# Designing a minibinder against a MazG domain protein

The target was a MazG nucleotide pyrophosphohydrolase domain-containing protein from Gammaproteobacteria.

Target sequence: MQKFGLDSLRSDKYSSLESEIVKEKATTLGRAGKRLQQAVDHYYANIDGAGETHRQSLINEVTDAVWALILQREFSGFCHQNLEWITEHYDVPPEAINRMGKQPHK

Starting binder sequence: SIPEDAGFALEEIFFNPEGMKESIRILIVKVLAESLKGSKEKFLKKFRKMLAKNKKLSDKGREVVRFAIEELEKLQ

All structures and binding effects described here were computed, not measured.

## Mutant 1: N16I

N16I was predicted to weaken binding greatly relative to the starting design, which served as the first reference. The binder's Asn16, in the loop after helix 1, had rested against target Phe78 and Trp85. With isoleucine, the binder could not be placed reliably. Although aromatic neighbours might seem to invite a hydrophobic residue, a side chain branched so near the backbone may have suited this loop poorly.

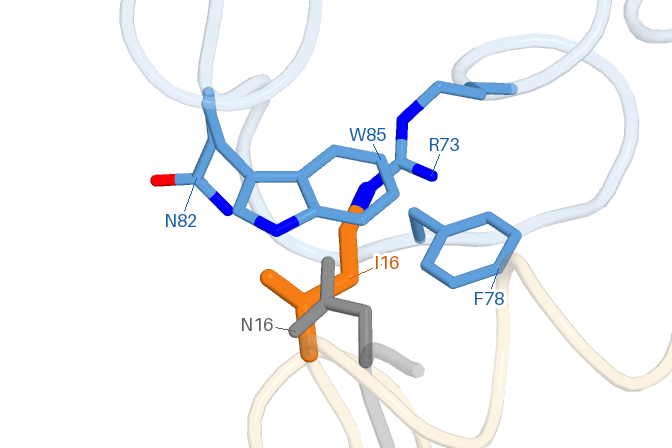
N16I, with the old side chain in gray, the new one in orange, and target Arg73, Phe78, Asn82 and Trp85 in blue. Only one of the repeated predictions is pictured each time, with dashes for its possible hydrogen bonds; some don't hold up in repeat predictions, and the text doesn't count them.

## Mutant 2: A9V

A9V, in helix 1, weakened predicted binding sharply. Alanine had only grazed target Ala26, Leu29 and Gly30, whereas valine pressed against Ala26 and Leu29. Binder Asp5 gained contact with target Gly30 and binder Ile28 with target Val22, but binder Glu12 and Asn16 lost their packing with target Leu29 and Phe78, respectively. The extra bulk may have shifted a closely fitted helix.

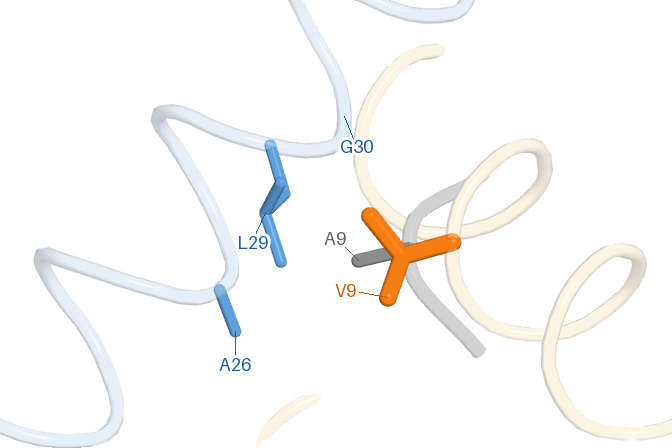
A9V beside target Ala26, Leu29 and Gly30.

## Mutant 3: D5R

The charge reversal D5R was predicted to weaken binding severely. In helix 1, binder Asp5 had lain against target Thr27 and Arg31 and formed salt bridges with Arg31 and Lys34. The mutant had no dependable bound arrangement, probably because arginine brought a positive charge to an already positive patch.

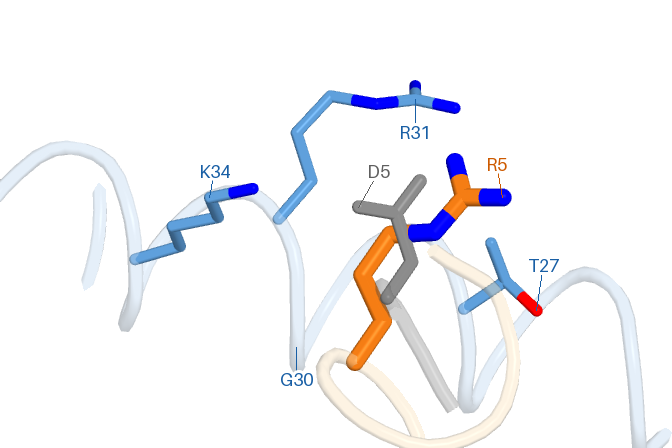
D5R with target Thr27, Gly30, Arg31 and Lys34.

## Mutant 4: L32E

With L32E, in helix 2, binding was predicted to become far weaker. Binder Leu32 had covered target Ala26, and its replacement left the binder's position uncertain. A methyl group offers a carboxylate nothing in exchange for the water it sheds, so the site probably needed a nonpolar partner.

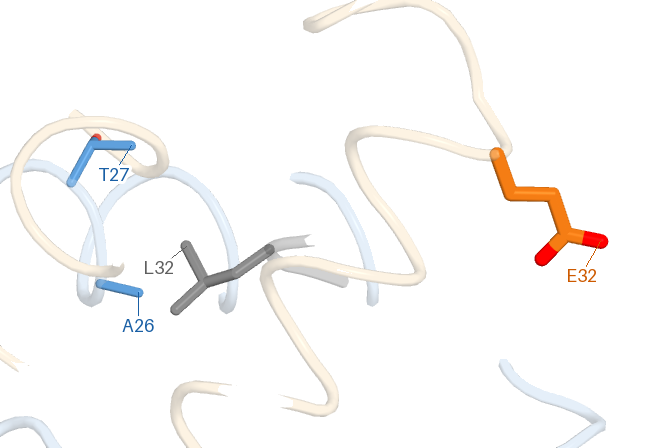
L32E near target Ala26 and Thr27, with the mutant overlaid on the reference pose.

## Mutant 5: E12A/K30N

Together, E12A/K30N were predicted to weaken binding greatly. Binder Glu12, in helix 1, had nestled among target Leu29, Trp85 and Tyr90, with a salt bridge to Arg73 and a hydrogen bond to Tyr90. Binder Lys30, in helix 2, had paired with target Asp12. The mutations removed both binder charges and no convincing complex emerged, but the share due to each was unknown.

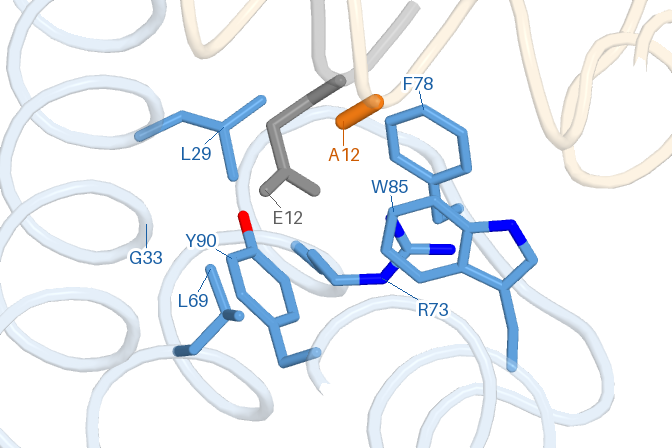
E12A among target residues including Leu29, Arg73, Trp85 and Tyr90.

## Mutant 6: N16L

N16L led to much weaker predicted binding. Leucine in the binder's loop kept asparagine's contact with target Trp85 but lost the one with Phe78. Since leucine branches farther from the backbone than isoleucine, branching alone could not explain both results. The position more likely depended on asparagine's polarity or compact shape.

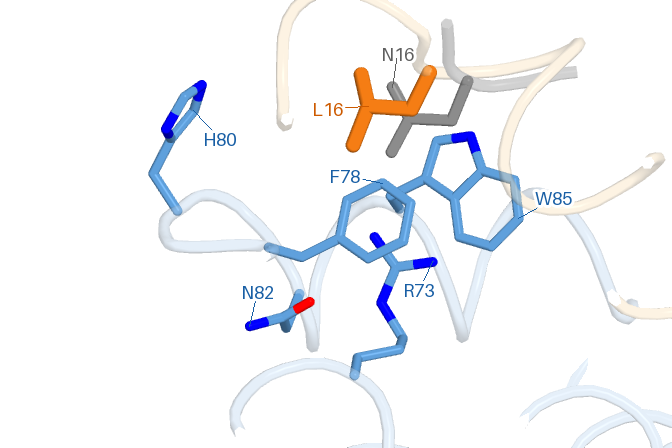
N16L near target Arg73, Phe78, His80, Asn82 and Trp85.

## Mutant 7: E22N

E22N, in helix 2, was predicted to weaken binding. Neither side chain made a lasting contact with the target. Elsewhere, binder Glu4 gained packing against target Lys34, while binder Met20 lost it with target Gly77. An indirect effect on the loop carrying Met20 was possible, but the contacts gave no clear explanation.

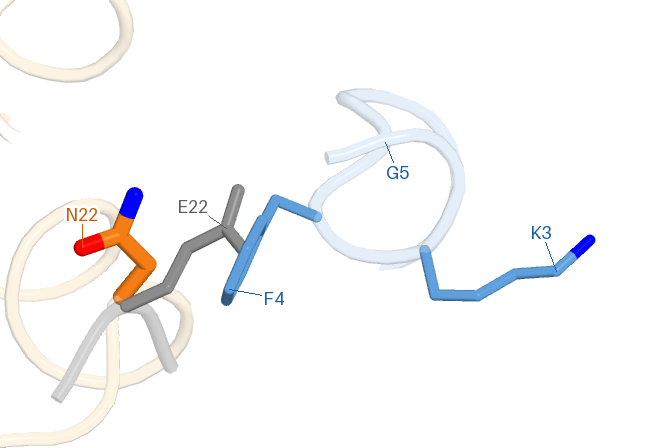
E22N with target Lys3, Phe4 and Gly5.

## Mutant 8: F43Y

F43Y was predicted to strengthen binding, and this mutant became the reference. The mutation added a hydroxyl to a ring in helix 3, where neither residue consistently touched the target. Binder Leu27 lost its contact with target Tyr14, which did not account for the gain. Tyrosine may have acted through the binder's own fold.

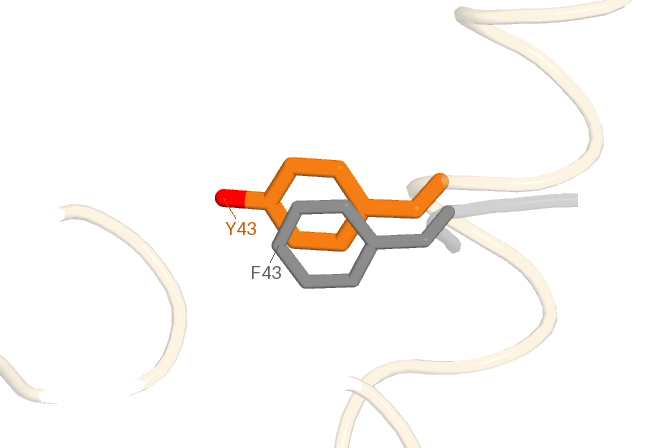
F43Y, with no target residue close enough to be drawn.

## Mutant 9: N16I

Repeated in the binder carrying Tyr43, N16I was again predicted to weaken binding greatly. In this reference, binder Asn16 hydrogen-bonded to target Arg73 as well as touching Phe78 and Trp85. Isoleucine met target Asn82 and Trp85 but could not supply that bond, and binder Phe15 lost its backbone hydrogen bond to target Trp85. The loop residue thus appeared to have a polar role despite its aromatic surroundings.

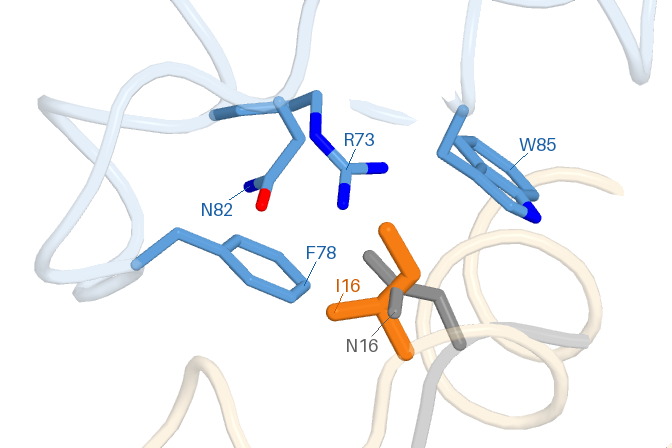
N16I beside target Arg73, Phe78, Asn82 and Trp85.

## Mutant 10: V31S

V31S caused a large loss of predicted binding strength. From helix 2, binder Val31 had spanned target Val22 and Lys23, while serine reached only Val22. The smaller, polar residue was probably a poor match for a surface formed by valine and the hydrocarbon stem of lysine.

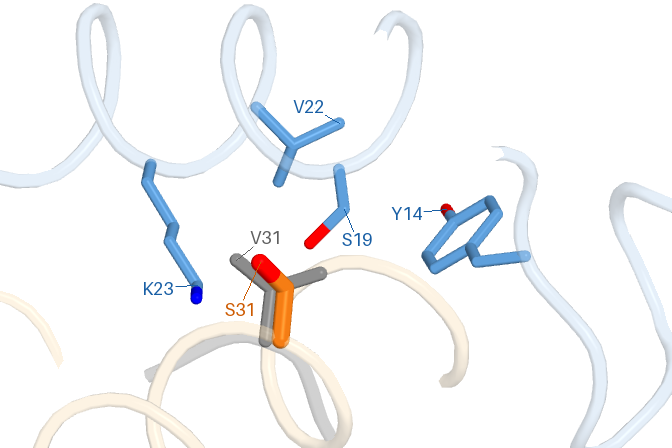
V31S with target Tyr14, Ser19, Val22 and Lys23.

## Mutant 11: E12Q/L27K

The pair E12Q/L27K was predicted to strengthen binding, and both mutations joined F43Y in the reference. Binder Gln12 exchanged glutamate's salt bridge with target Arg73 for a hydrogen bond. It also bonded to the backbone of target Leu29, plausibly because an amide can donate hydrogen bonds where a carboxylate cannot. It stayed against target Leu29 and Trp85 but left Leu69 and Tyr90.

In helix 2, binder Leu27 had touched target Leu9 and Val22. Lysine kept the Val22 contact and added a salt bridge to target Glu18. Meanwhile, binder Glu11 gained packing and a hydrogen bond with target His89, binder Phe8 left target Gly33, and binder Gly19 lost its backbone bond with target Cys79. Neither mutation was tested alone, so the credit belonged to the pair.

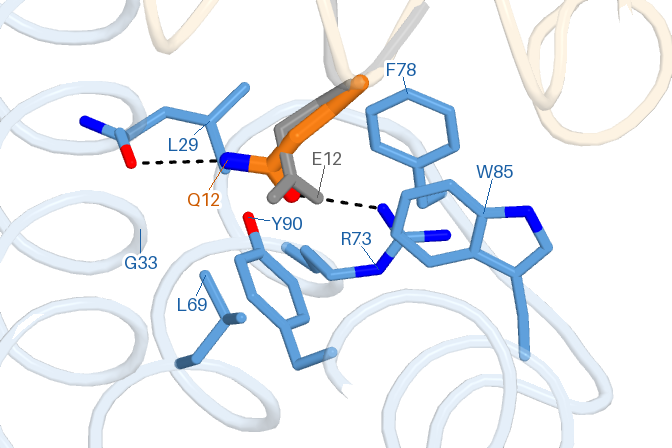
E12Q among target residues including Leu29, Leu69, Arg73, Trp85 and Tyr90.

## Mutant 12: E4D/F15I

E4D/F15I, at opposite ends of helix 1, weakened predicted binding severely. Binder Glu4 had formed a salt bridge with target Lys34, while binder Phe15 had leaned on target His89 and made a backbone hydrogen bond to Trp85. The mutant could not be positioned with confidence. Aspartate's shorter reach, the loss of the aromatic ring, or both may have been responsible.

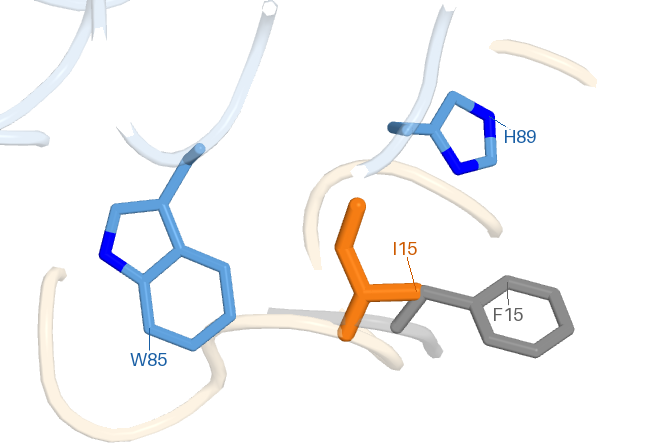
F15I beside target Trp85 and His89.

## Mutant 13: N16D

N16D left predicted binding essentially unchanged and was not carried forward. Aspartate preserved the loop's contacts with target Phe78 and Trp85 and turned the hydrogen bond with Arg73 into a salt bridge. This suggested that a compact side chain offering oxygen to the arginine was sufficient, with little to gain from a full charge.

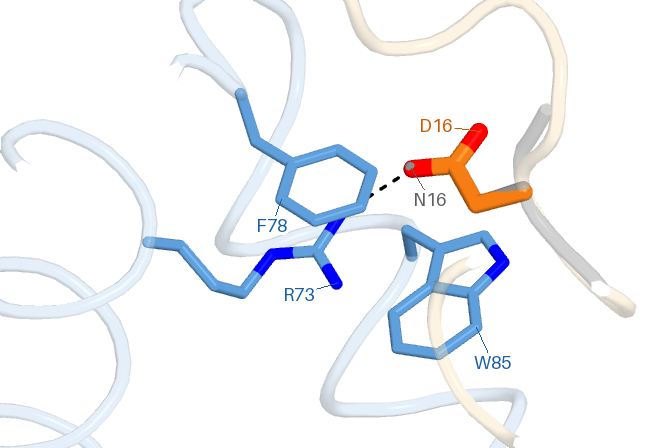
N16D with target Arg73, Phe78 and Trp85.

## Mutant 14: E18L/L32F

For E18L/L32F, the prediction was weaker binding. Binder position 18, in the loop, had no persistent target contact with either residue. In helix 2, Phe32 retained target Ala26 and also reached Val22. Binder Ala9 gained contact with target Ala26, and binder Gln12 with target Phe78 and Tyr90. However, binder Asp5 lost its salt bridge to target Lys34, and binder Glu11 parted from target His89. These losses may have outweighed the added contacts, though neither mutation could be singled out.

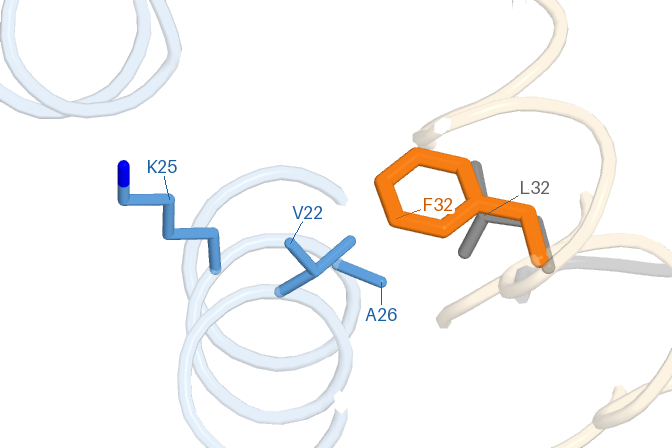
L32F near target Val22, Lys25 and Ala26.

## Mutant 15: S35T

S35T strengthened predicted binding and was added to the reference. In helix 2, serine had only brushed target Lys23, whereas threonine settled against it. The added methyl group probably met the lysine's hydrocarbon stem. Elsewhere, binder Gln12 gained contact with target Phe78, and binder Ile28 lost contact with target Val22.

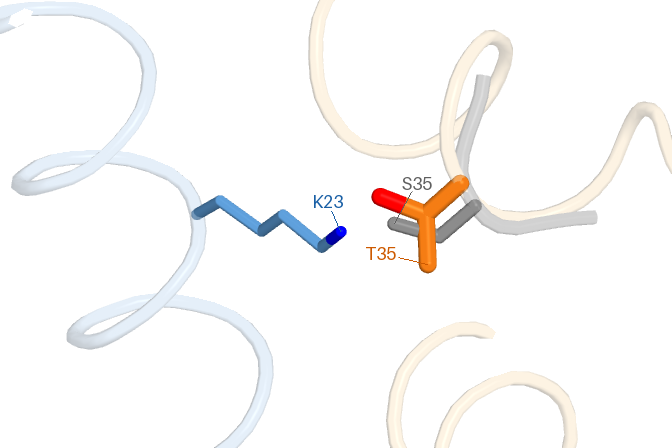
S35T beside target Lys23.

## Mutant 16: N16Y

N16Y was predicted to weaken binding sharply. Tyrosine in the loop still touched target Phe78 and Trp85, but the hydrogen bond to Arg73 disappeared, and binder Gln12 lost its contact with target Phe78. The ring was probably too large to place its polar group where asparagine's had been.

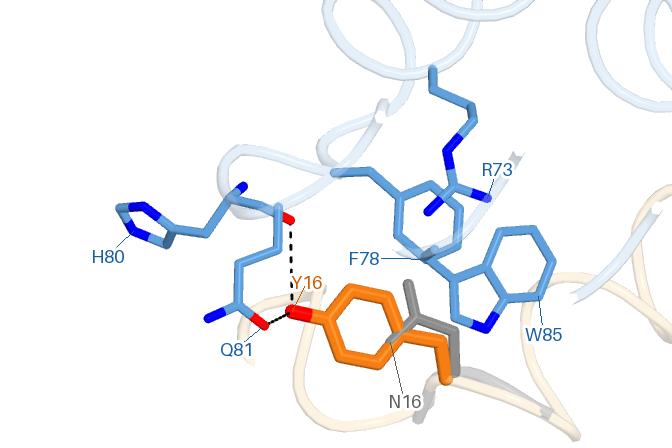
N16Y with target Arg73, Phe78, His80, Gln81 and Trp85.

## Mutant 17: F8W/T35V

F8W/T35V made no appreciable difference to predicted binding, so the reference was retained. In helix 1, binder Phe8 had covered target Gly30 and Lys34, and tryptophan extended this to Gly33 and Gln37. Binder Val35, similar in shape to threonine, kept the contact with target Lys23. Binder Glu11 lost its packing against target His89. Both mutations may have been neutral, or their effects may have cancelled.

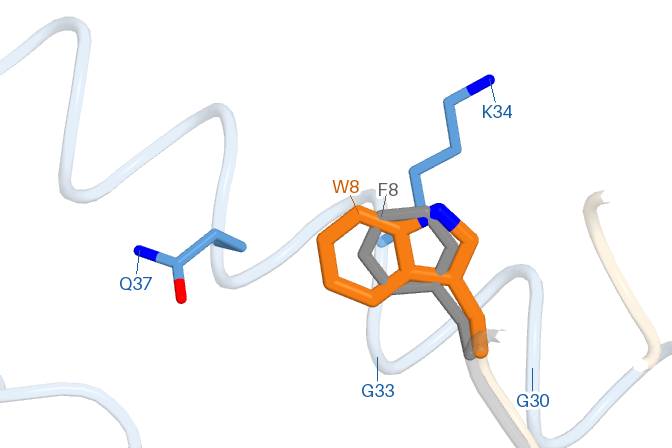
F8W near target Gly30, Gly33, Lys34 and Gln37.

## Mutant 18: E11Q/N16A

With E11Q/N16A, predicted binding weakened greatly. In helix 1, binder Gln11 lost the packing and hydrogen bond that glutamate had made with target His89. In the loop, Ala16 touched only target Trp85, giving up Arg73 and Phe78, and binder Gln12 also lost target Phe78. The result agreed with the sensitivity of binder position 16, although E11Q may have contributed.

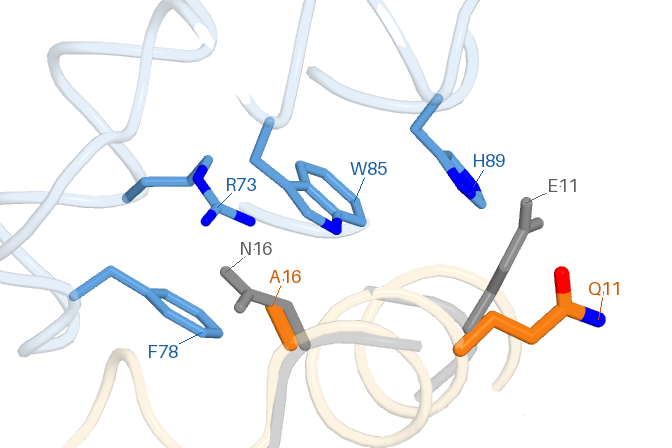
E11Q/N16A with target Arg73, Phe78, Trp85 and His89.

## What the target wants from a binder

The best design was mutant 15, which carried E12Q/L27K/S35T/F43Y. It was predicted to bind far more strongly than the starting design, and its interface was modelled with confidence.

Final binder sequence: SIPEDAGFALEQIFFNPEGMKESIRIKIVKVLAETLKGSKEKYLKKFRKMLAKNKKLSDKGREVVRFAIEELEKLQ

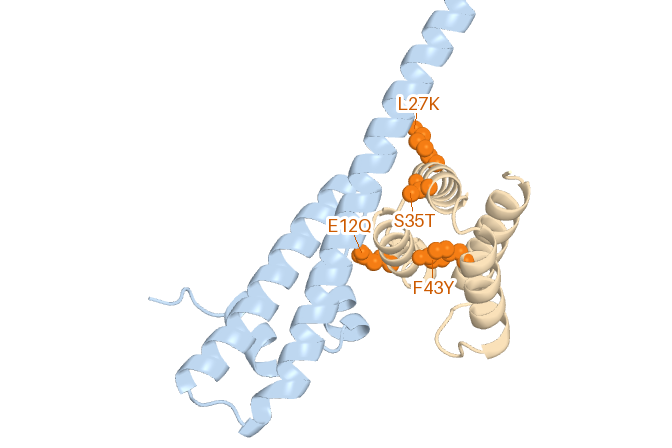
The final complex, with the target in pale blue, the binder in pale orange, and side chains that differ from the start as orange spheres.

Along helix 1, the predictions favored acidic residues at binder positions 4 and 5, facing the positive patch of target Arg31 and Lys34, and a small residue at position 9. The best design also placed an aromatic ring at position 8 over target Gly30, and its Glu11 and Phe15 against target His89. Its Gln12 linked target Arg73 to the Leu29 backbone. In the loop, binder position 16 favored asparagine or aspartate, compact polar residues able to meet target Arg73 beside Phe78 and Trp85.

Along helix 2, the predictions favored nonpolar surface from binder Val31, Leu32 and Thr35 against target Val22, Lys23 and Ala26. Binder Lys27, opposite target Glu18, was favored in combination with Gln12. Away from the interface, binder Tyr43 and Glu22 were preferred for reasons the contacts did not reveal.

The predictions argued against a positive charge at binder position 5, added bulk at 9, hydrophobic or large residues at 16, and polar or charged replacements at 31 and 32. Additional packing was no guarantee of stronger predicted binding, particularly when existing contacts were lost in exchange.